User: What surface of this bacterial P-II family nitrogen regulator does the minibinder cover?

Target: MAVVLLAIVLGDSKGLEEILEGFLELGIQGATVLQAEGMGEFLSEEVPIFAGLRSLFPGRDGRHRLILSVTERTKAQEAVAIVERTVGPLDGRGAGIAFTLPVESLWGLAREL

Starting binder: SRVVRLNRRELVELFRLFRENVTYHLFFDPDEGRVTIYVPPDDGGDDDDDGDVLYIVDNMSREELIEVFREVRRQ

Co-folded model of the target and the binder:
Amino acid sequence: MAVVLLAIVLGDSKGLEEILEGFLELGIQGATVLQAEGMGEFLSEEVPIFAGLRSLFPGRDGRHRLILSVTERTKAQEAVAIVERTVGPLDGRGAGIAFTLPVESLWGLAREL
Amino acid sequence: SRVVRLNRRELVELFRLFRENVTYHLFFDPDEGRVTIYVPPDDGGDDDDDGDVLYIVDNMSREELIEVFREVRRQ
Repeated sequence: MAVVLLAIVLGDSKGLEEILEGFLELGIQGATVLQAEGMGEFLSEEVPIFAGLRSLFPGRDGRHRLILSVTERTKAQEAVAIVERTVGPLDGRGAGIAFTLPVESLWGLAREL
Repeated sequence: SRVVRLNRRELVELFRLFRENVTYHLFFDPDEGRVTIYVPPDDGGDDDDDGDVLYIVDNMSREELIEVFREVRRQ
């Protein structure tokens, strides 16, 4: 069983609840949801010469959300399909970005907080 | 840090509030029926602030939590 870190970058909070609903349906037990700022959005607003870069970094108003979850690889692949149904294809046109990283070792459980 | 227990209705309202701009760690234990939401301290938080909050909801099935998110979407 391969364990991965699933990372999903959304341009805003739209669809967040639908994605978390899908995580639960897949048996994904936990997620971290963070506020994130896109570099392209920041540069295009603060340095006008970079205004054309906005389309390379998804998001409106510079308020991205980052969802992180450690889960098995097959669940992560299915979760990405849910993201695409929720926000549209992740084909570089600004709906969002998703990727996985292999997890070499895993310690700790959130309920020990 | 502070521990706050919520019921289902309060959990819906919490997620509606969190939609805007809150970092949190969500965990669901299906065997115990417990939802845990840890909210870390704000960036640069005030010196007198306790900082973090741990929200706990007990007696929650997976299906009930799914319905919570569906209700959050409906406003």

Reply: It covers a helix and the neighbouring strand edge. The target helix presents Leu20 and Leu24 among the acidic Glu17, Glu18, Glu21 and Glu25, and faces the binder's second helix. The binder's second strand pairs with the target backbone at Gln29, Ala31 and Val33, while the end of its first helix and the following loop meet target Ser13, Glu17, Gln35 and Arg65.

All structures and binding changes here are computed by a model, not measured. Each design is compared with the working design, the best so far.

User: What does F15N do in the binder's first helix?

Reply: It is expected to reduce affinity. Phe15 only grazes target Glu17, and Asn15 makes no lasting contact, so direct interactions explain little. Binder Arg19 loses its backbone hydrogen bond to target Arg65, while binder Asn21 gains a bond to that residue. The ring may help hold this part of the binder in shape.

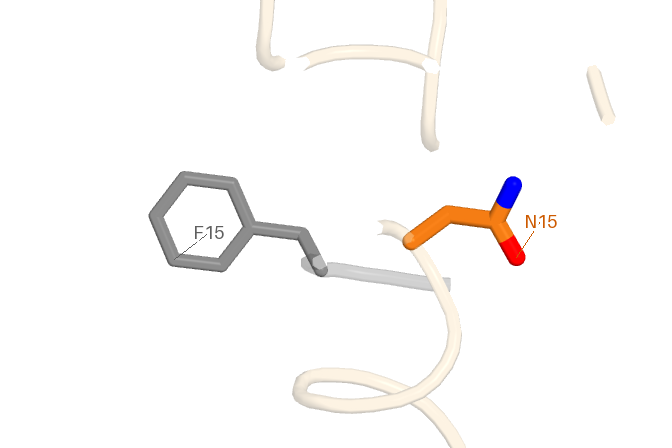
F15N, with the old side chain gray and the new one orange; target residues, blue in these close-ups, are too distant to appear here. The close-ups each come from a single predicted structure, whose polar contacts are dashed; the text counts only contacts that most of the models share.

User: And F69L, in the second helix?

Reply: Predicted affinity stays about the same. Phe69 lies against target Glu17, Leu20, Glu21 and Leu24. Leucine keeps all but Leu24, suggesting that the ring's full reach is dispensable.

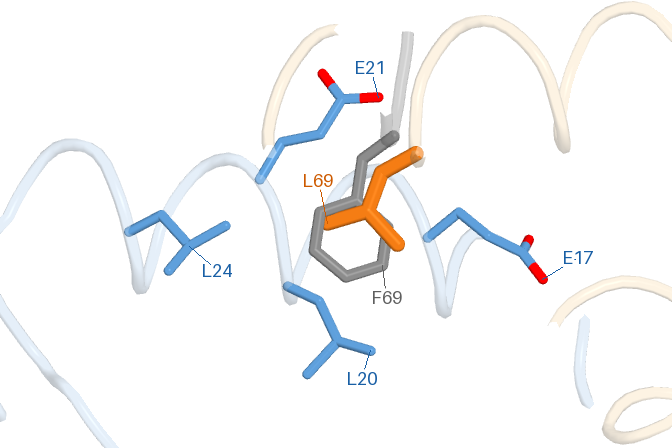
F69L beside target Glu17, Leu20, Glu21 and Leu24.

User: What about E20N, Y24H and R73A together?

Reply: They are expected to reduce affinity sharply. Binder position 20 stays marginal, and His24 keeps tyrosine's backbone pairing and packing with target Val33. Ala73, however, gives up arginine's salt bridge to target Glu21 and most of its contact with Glu17 and Glu18. Losing a positive charge opposite this acidic helix is a plausible cause, though the three changes cannot be separated.

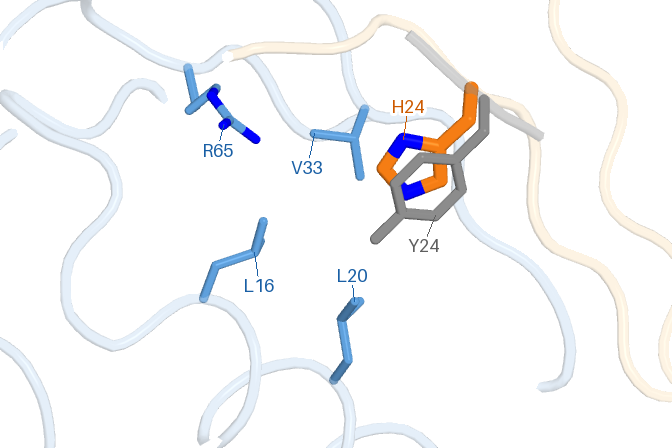
Y24H near target Leu16, Leu20, Val33 and Arg65.

User: How do R19K, E20T and F69R fare?

Reply: The model expects this combination to reduce affinity greatly. Lys19 loses arginine's salt bridge to target Glu17 and its bond to Ser13, while Thr20 gains a backbone hydrogen bond to target Arg65. Arg69 now pairs with Glu17 and still touches target Leu20, but leaves Glu21 and Leu24. The new salt bridge apparently cannot offset the combined losses.

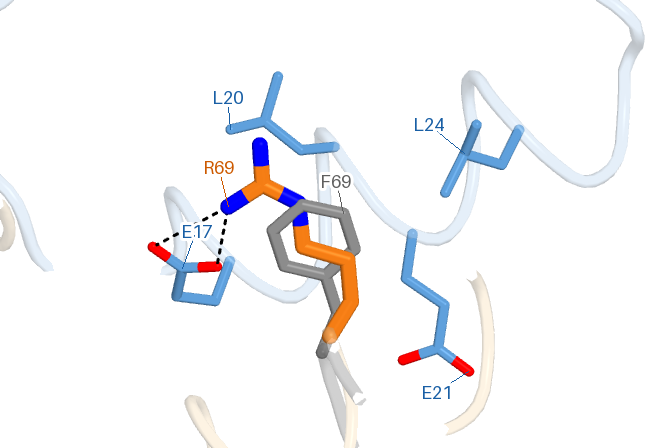
F69R with target Glu17, Leu20, Glu21 and Leu24.

User: Does Y38E, in the third strand, matter?

Reply: Little change in affinity is expected. Neither tyrosine nor glutamate makes steady contact with the target, which probably explains why such different chemistry is tolerated.

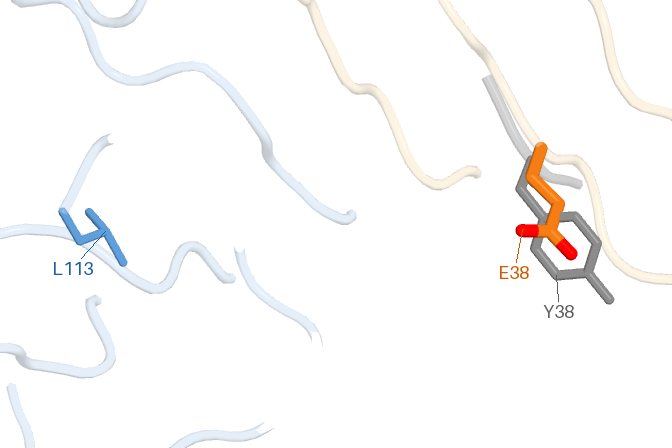
Y38E near target Leu113.

User: What happens with F27Y on the pairing strand?

Reply: Affinity is expected to hold level. Phe27 rests against target Gln29, Ala110 and Arg111. Tyrosine adds a hydrogen bond to Gln29 but drops the Arg111 contact, an exchange with no evident net benefit.

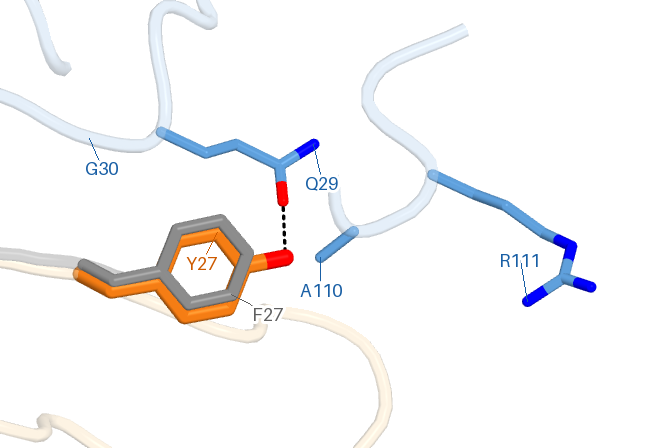
F27Y among target Gln29, Gly30, Ala110 and Arg111.

User: And L65Y in the second helix?

Reply: This also leaves predicted affinity essentially unchanged. Tyrosine covers target Leu24 as leucine does, and binder Leu26 picks up contact with target Leu20. Either side chain seems to supply enough nonpolar surface.

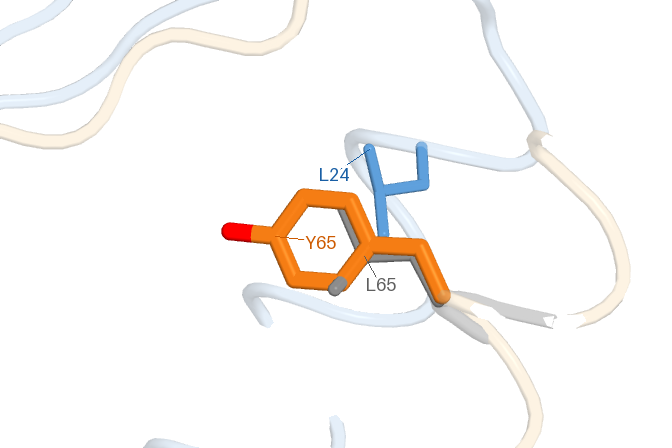
L65Y against target Leu24.

User: What does L26S do on the pairing strand?

Reply: The change is expected to reduce affinity. Serine keeps the backbone pairing with target Ala31 and even adds a hydrogen bond to that backbone. Elsewhere, binder Asp31 comes close to the like-charged target Glu112, and binder Arg19 loses its bond to target Arg65. Leucine's hydrophobic bulk may seat the strand in a way that a small polar group cannot.

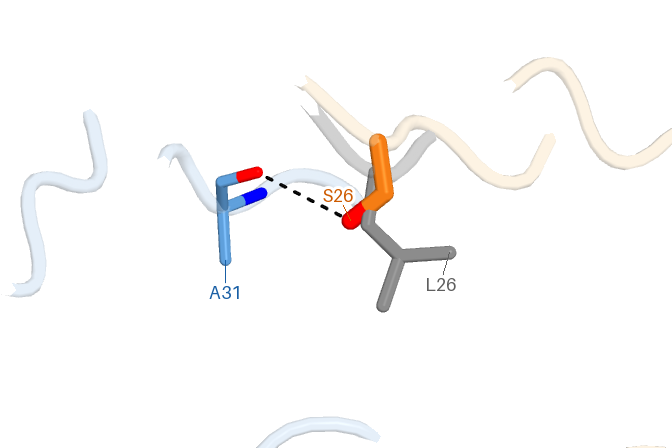
L26S opposite target Ala31.

User: How about T23D, in the loop before that strand?

Reply: T23D is expected to enhance affinity, and it enters the working design. Like threonine, aspartate packs against target Leu34 and hydrogen-bonds to the backbone of Gln35. Binder Arg19 gains packing against target Glu17. Aspartate may settle the loop more favorably, but its own contacts do not explain the gain.

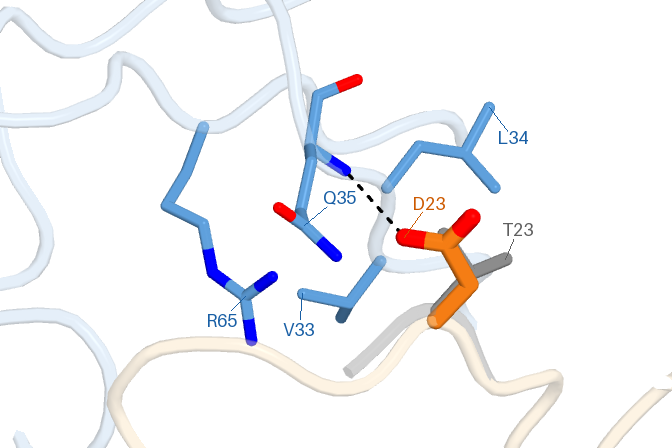
T23D by target Val33, Leu34, Gln35 and Arg65.

User: With Asp23 in place, what does F69Q do?

Reply: No appreciable shift in affinity is predicted. Glutamine lets go of target Glu17 and Leu24 but still packs on Leu20 and Glu21. Its methylene groups may provide enough contact despite the polar tip.

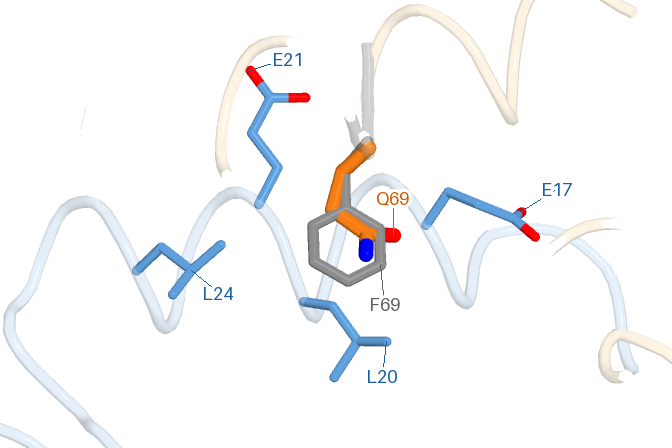
F69Q facing target Glu17, Leu20, Glu21 and Leu24.

User: And F69V?

Reply: Valine is expected to reduce affinity. It touches target Glu17 and Glu21 but reaches neither Leu20 nor Leu24, and binder Glu20 loses a hydrogen bond to target Ser13. Leucine and glutamine both retain the Leu20 contact, so valine may simply be too short. Its branching near the backbone also suits helices less well.

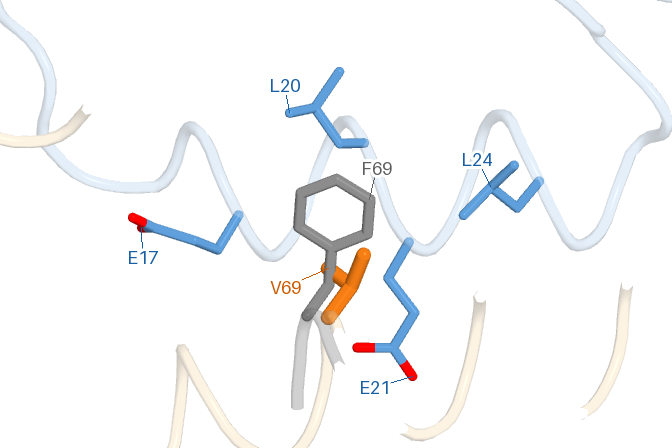
F69V alongside target Glu17, Leu20, Glu21 and Leu24.

User: What comes of R19W, E20S and F28Y?

Reply: Together they are expected to reduce affinity substantially. Trp19 packs on target Glu17 and Leu20 but cannot form arginine's salt bridge. Ser20 trades the bond to target Ser13 for a backbone bond to Arg65. Tyr28 keeps its pairing with target Gln29 and adds contact with Leu24. Extra packing may be a poor substitute for the lost polar interactions, though no change is tested alone.

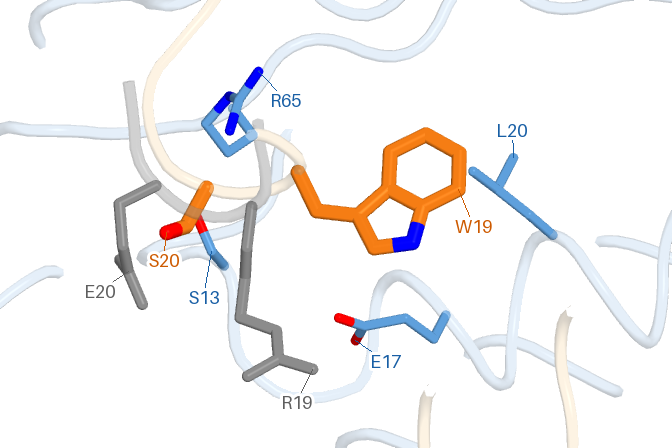
R19W and E20S with target Ser13, Glu17, Leu20 and Arg65.

User: And R19Q, E20K and Y24L?

Reply: This design, too, is expected to reduce affinity by a wide margin. Gln19 replaces the salt bridge to target Glu17 with a neutral hydrogen bond and loses the backbone bond to Arg65. Lys20 gives up target Ser13, while Leu24 in the binder preserves tyrosine's contacts with target Val33. The visible losses lie at binder positions 19 and 20, but that does not clear Y24L.

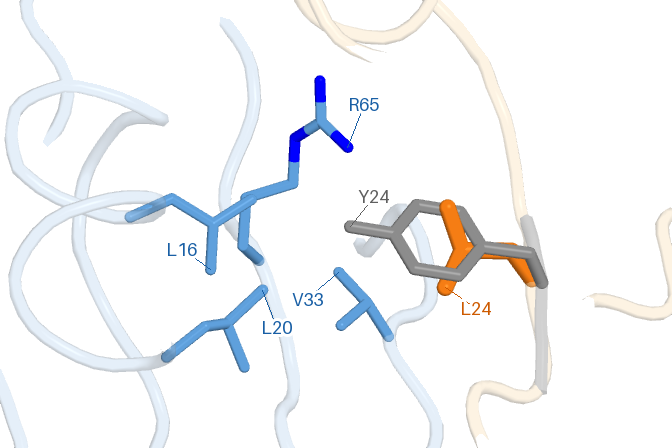
Y24L close to target Leu16, Leu20, Val33 and Arg65.

User: What about E20D, G44L and F69L?

Reply: These are expected to enhance affinity, and all three join Asp23 in the working design. Asp20 keeps the hydrogen bond to target Ser13 with a shorter side chain. Loop position 44 has no steady target contact as glycine or leucine. Leu69 holds target Glu17, Leu20 and Glu21 but not Leu24. F69L alone is neutral in the starting binder, so the loop changes may contribute, but the contacts do not reveal the source of the gain.

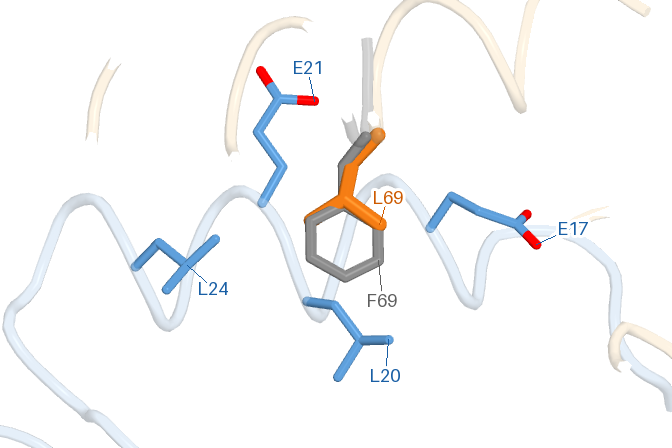
F69L against target Glu17, Leu20, Glu21 and Leu24.

User: How does that design respond to F27N, D43Q and L54E?

Reply: Its predicted affinity hardly moves. Asn27 only brushes target Gln29 and Gly30, where phenylalanine packs on Gln29. Gln43 gains a hydrogen bond to target Gln35, as does binder Asp23, and position 54 remains out of contact. The gains and losses may cancel, or may all be minor.

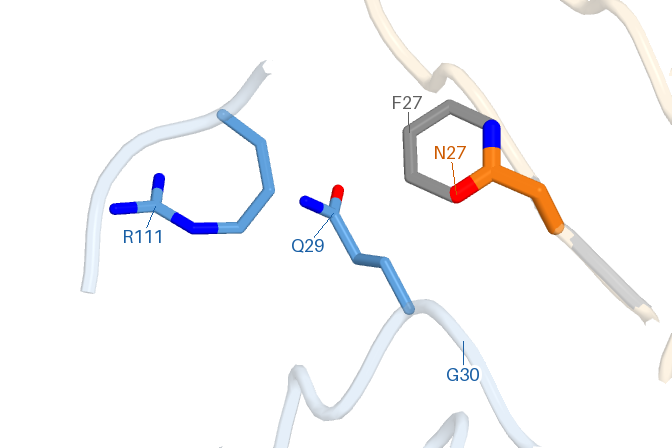
F27N near target Gln29, Gly30 and Arg111.

User: What do D23Y, D31N and L69Q do?

Reply: They are expected to reduce affinity severely, and the model cannot place the binder with confidence, so the new contacts are unknown. In the working design, Asp23 meets target Leu34 and Gln35, Asp31 has no steady partner, and Leu69 rests on the target helix. Since glutamine at 69 is tolerated in an earlier design, a bulky tyrosine in the loop is one suspect, though unproven.

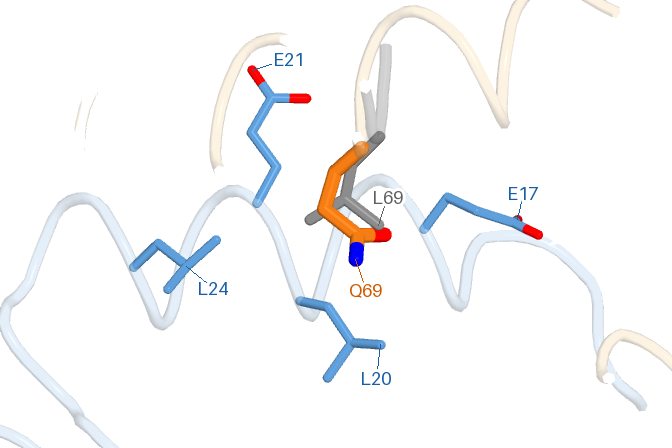
L69Q shown with target Glu17, Leu20, Glu21 and Leu24.

User: And R19K, L69V and V72H?

Reply: Here the changes are expected to reduce affinity steeply. Lys19 loses target Glu17 and scarcely reaches Arg65, Val69 falls short of target Leu20, and His72 touches Glu17 as valine does. Binder Phe18 also loses its bond to target Arg65, and Phe28 its contact with target Leu24. Valine at 69 is unfavorable alone in an earlier design, and the lost salt bridge may compound that.

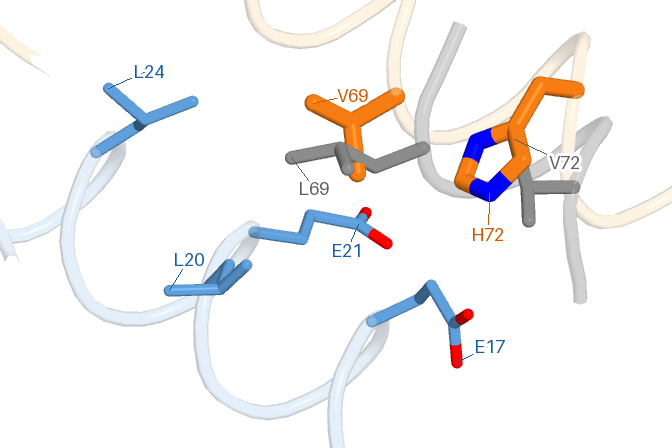
L69V and V72H opposite target Glu17, Leu20, Glu21 and Leu24.

User: What does D23N do?

Reply: Affinity is expected to remain much the same. Asparagine keeps both the packing on target Leu34 and the hydrogen bond to the Gln35 backbone. Shape and hydrogen bonding therefore seem to matter more here than negative charge.

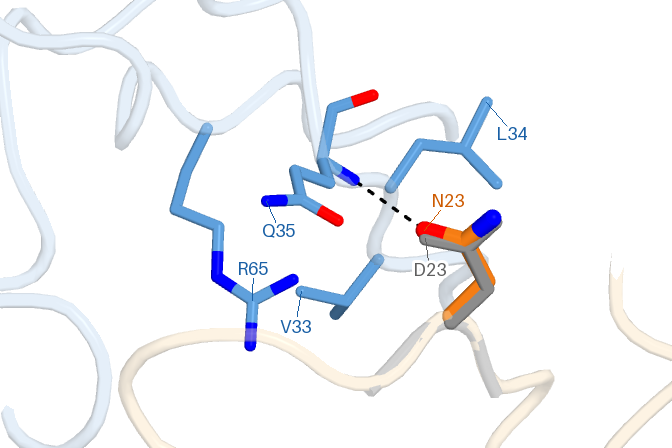
D23N beside target Val33, Leu34, Gln35 and Arg65.

User: And F27N by itself?

Reply: It makes no real difference to predicted affinity. Firm packing on target Gln29 gives way to a light touch on Gln29 and Gly30. With tyrosine also tolerated, this side chain appears to contribute little.

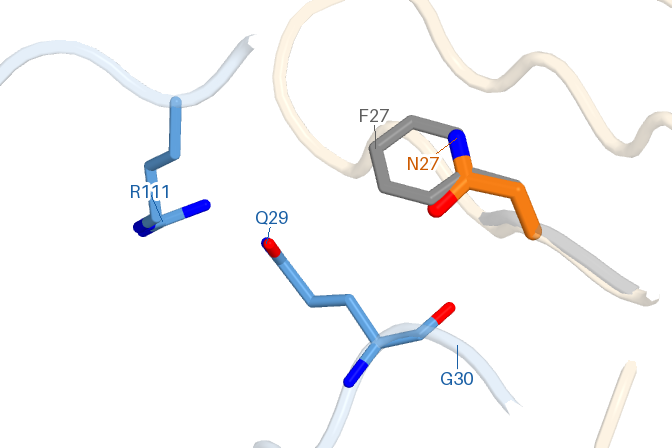
F27N next to target Gln29, Gly30 and Arg111.

User: Which design is best overall?

Reply: The one carrying E20D, T23D, G44L and F69L. It has a confidently predicted interface and is expected to enhance affinity over the starting binder.

Final binder: SRVVRLNRRELVELFRLFRDNVDYHLFFDPDEGRVTIYVPPDDLGDDDDDGDVLYIVDNMSREELIEVLREVRRQ

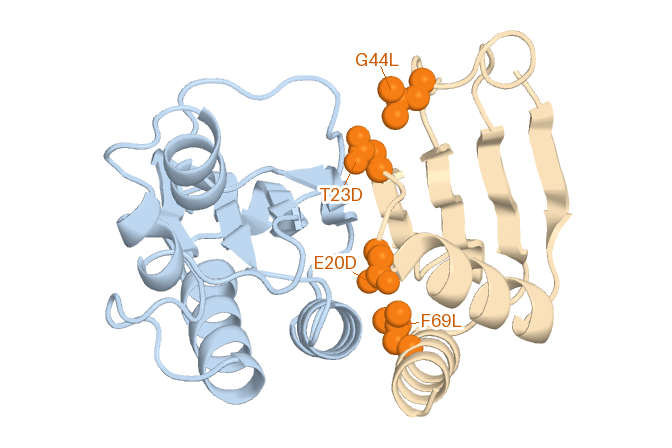
The whole final complex, with the target pale blue, the binder pale orange and the side chains that differ from the start as orange spheres.

User: So what does this target want from a binder?

Reply: The predictions favor a strand whose positions 24, 26 and 28 pair with the backbone of target Val33, Ala31 and Gln29. Leucine is preferred to serine at 26, while 27 is permissive. In the preceding loop they favor aspartate or asparagine at 23, against target Leu34 and Gln35, and the best design has aspartate at 20, bonding to target Ser13.

Along the target helix, they favor nonpolar cover for Leu24, from binder Phe28, Ile66 and leucine or tyrosine at 65. Position 69 does best with a side chain that reaches both target Leu20 and Glu21, as phenylalanine, leucine and glutamine do. Binder Arg19, Arg70 and Arg73 supply salt bridges to the surrounding glutamates. Every design replacing Arg19 or Arg73 fares much worse in the model, though always with other changes present, and Arg70 is untested.

The predictions argue against asparagine in place of Phe15, serine at 26 and valine at 69, and for caution with tyrosine at 23. They give little reason to trade a salt bridge or hydrophobic bulk for an extra hydrogen bond.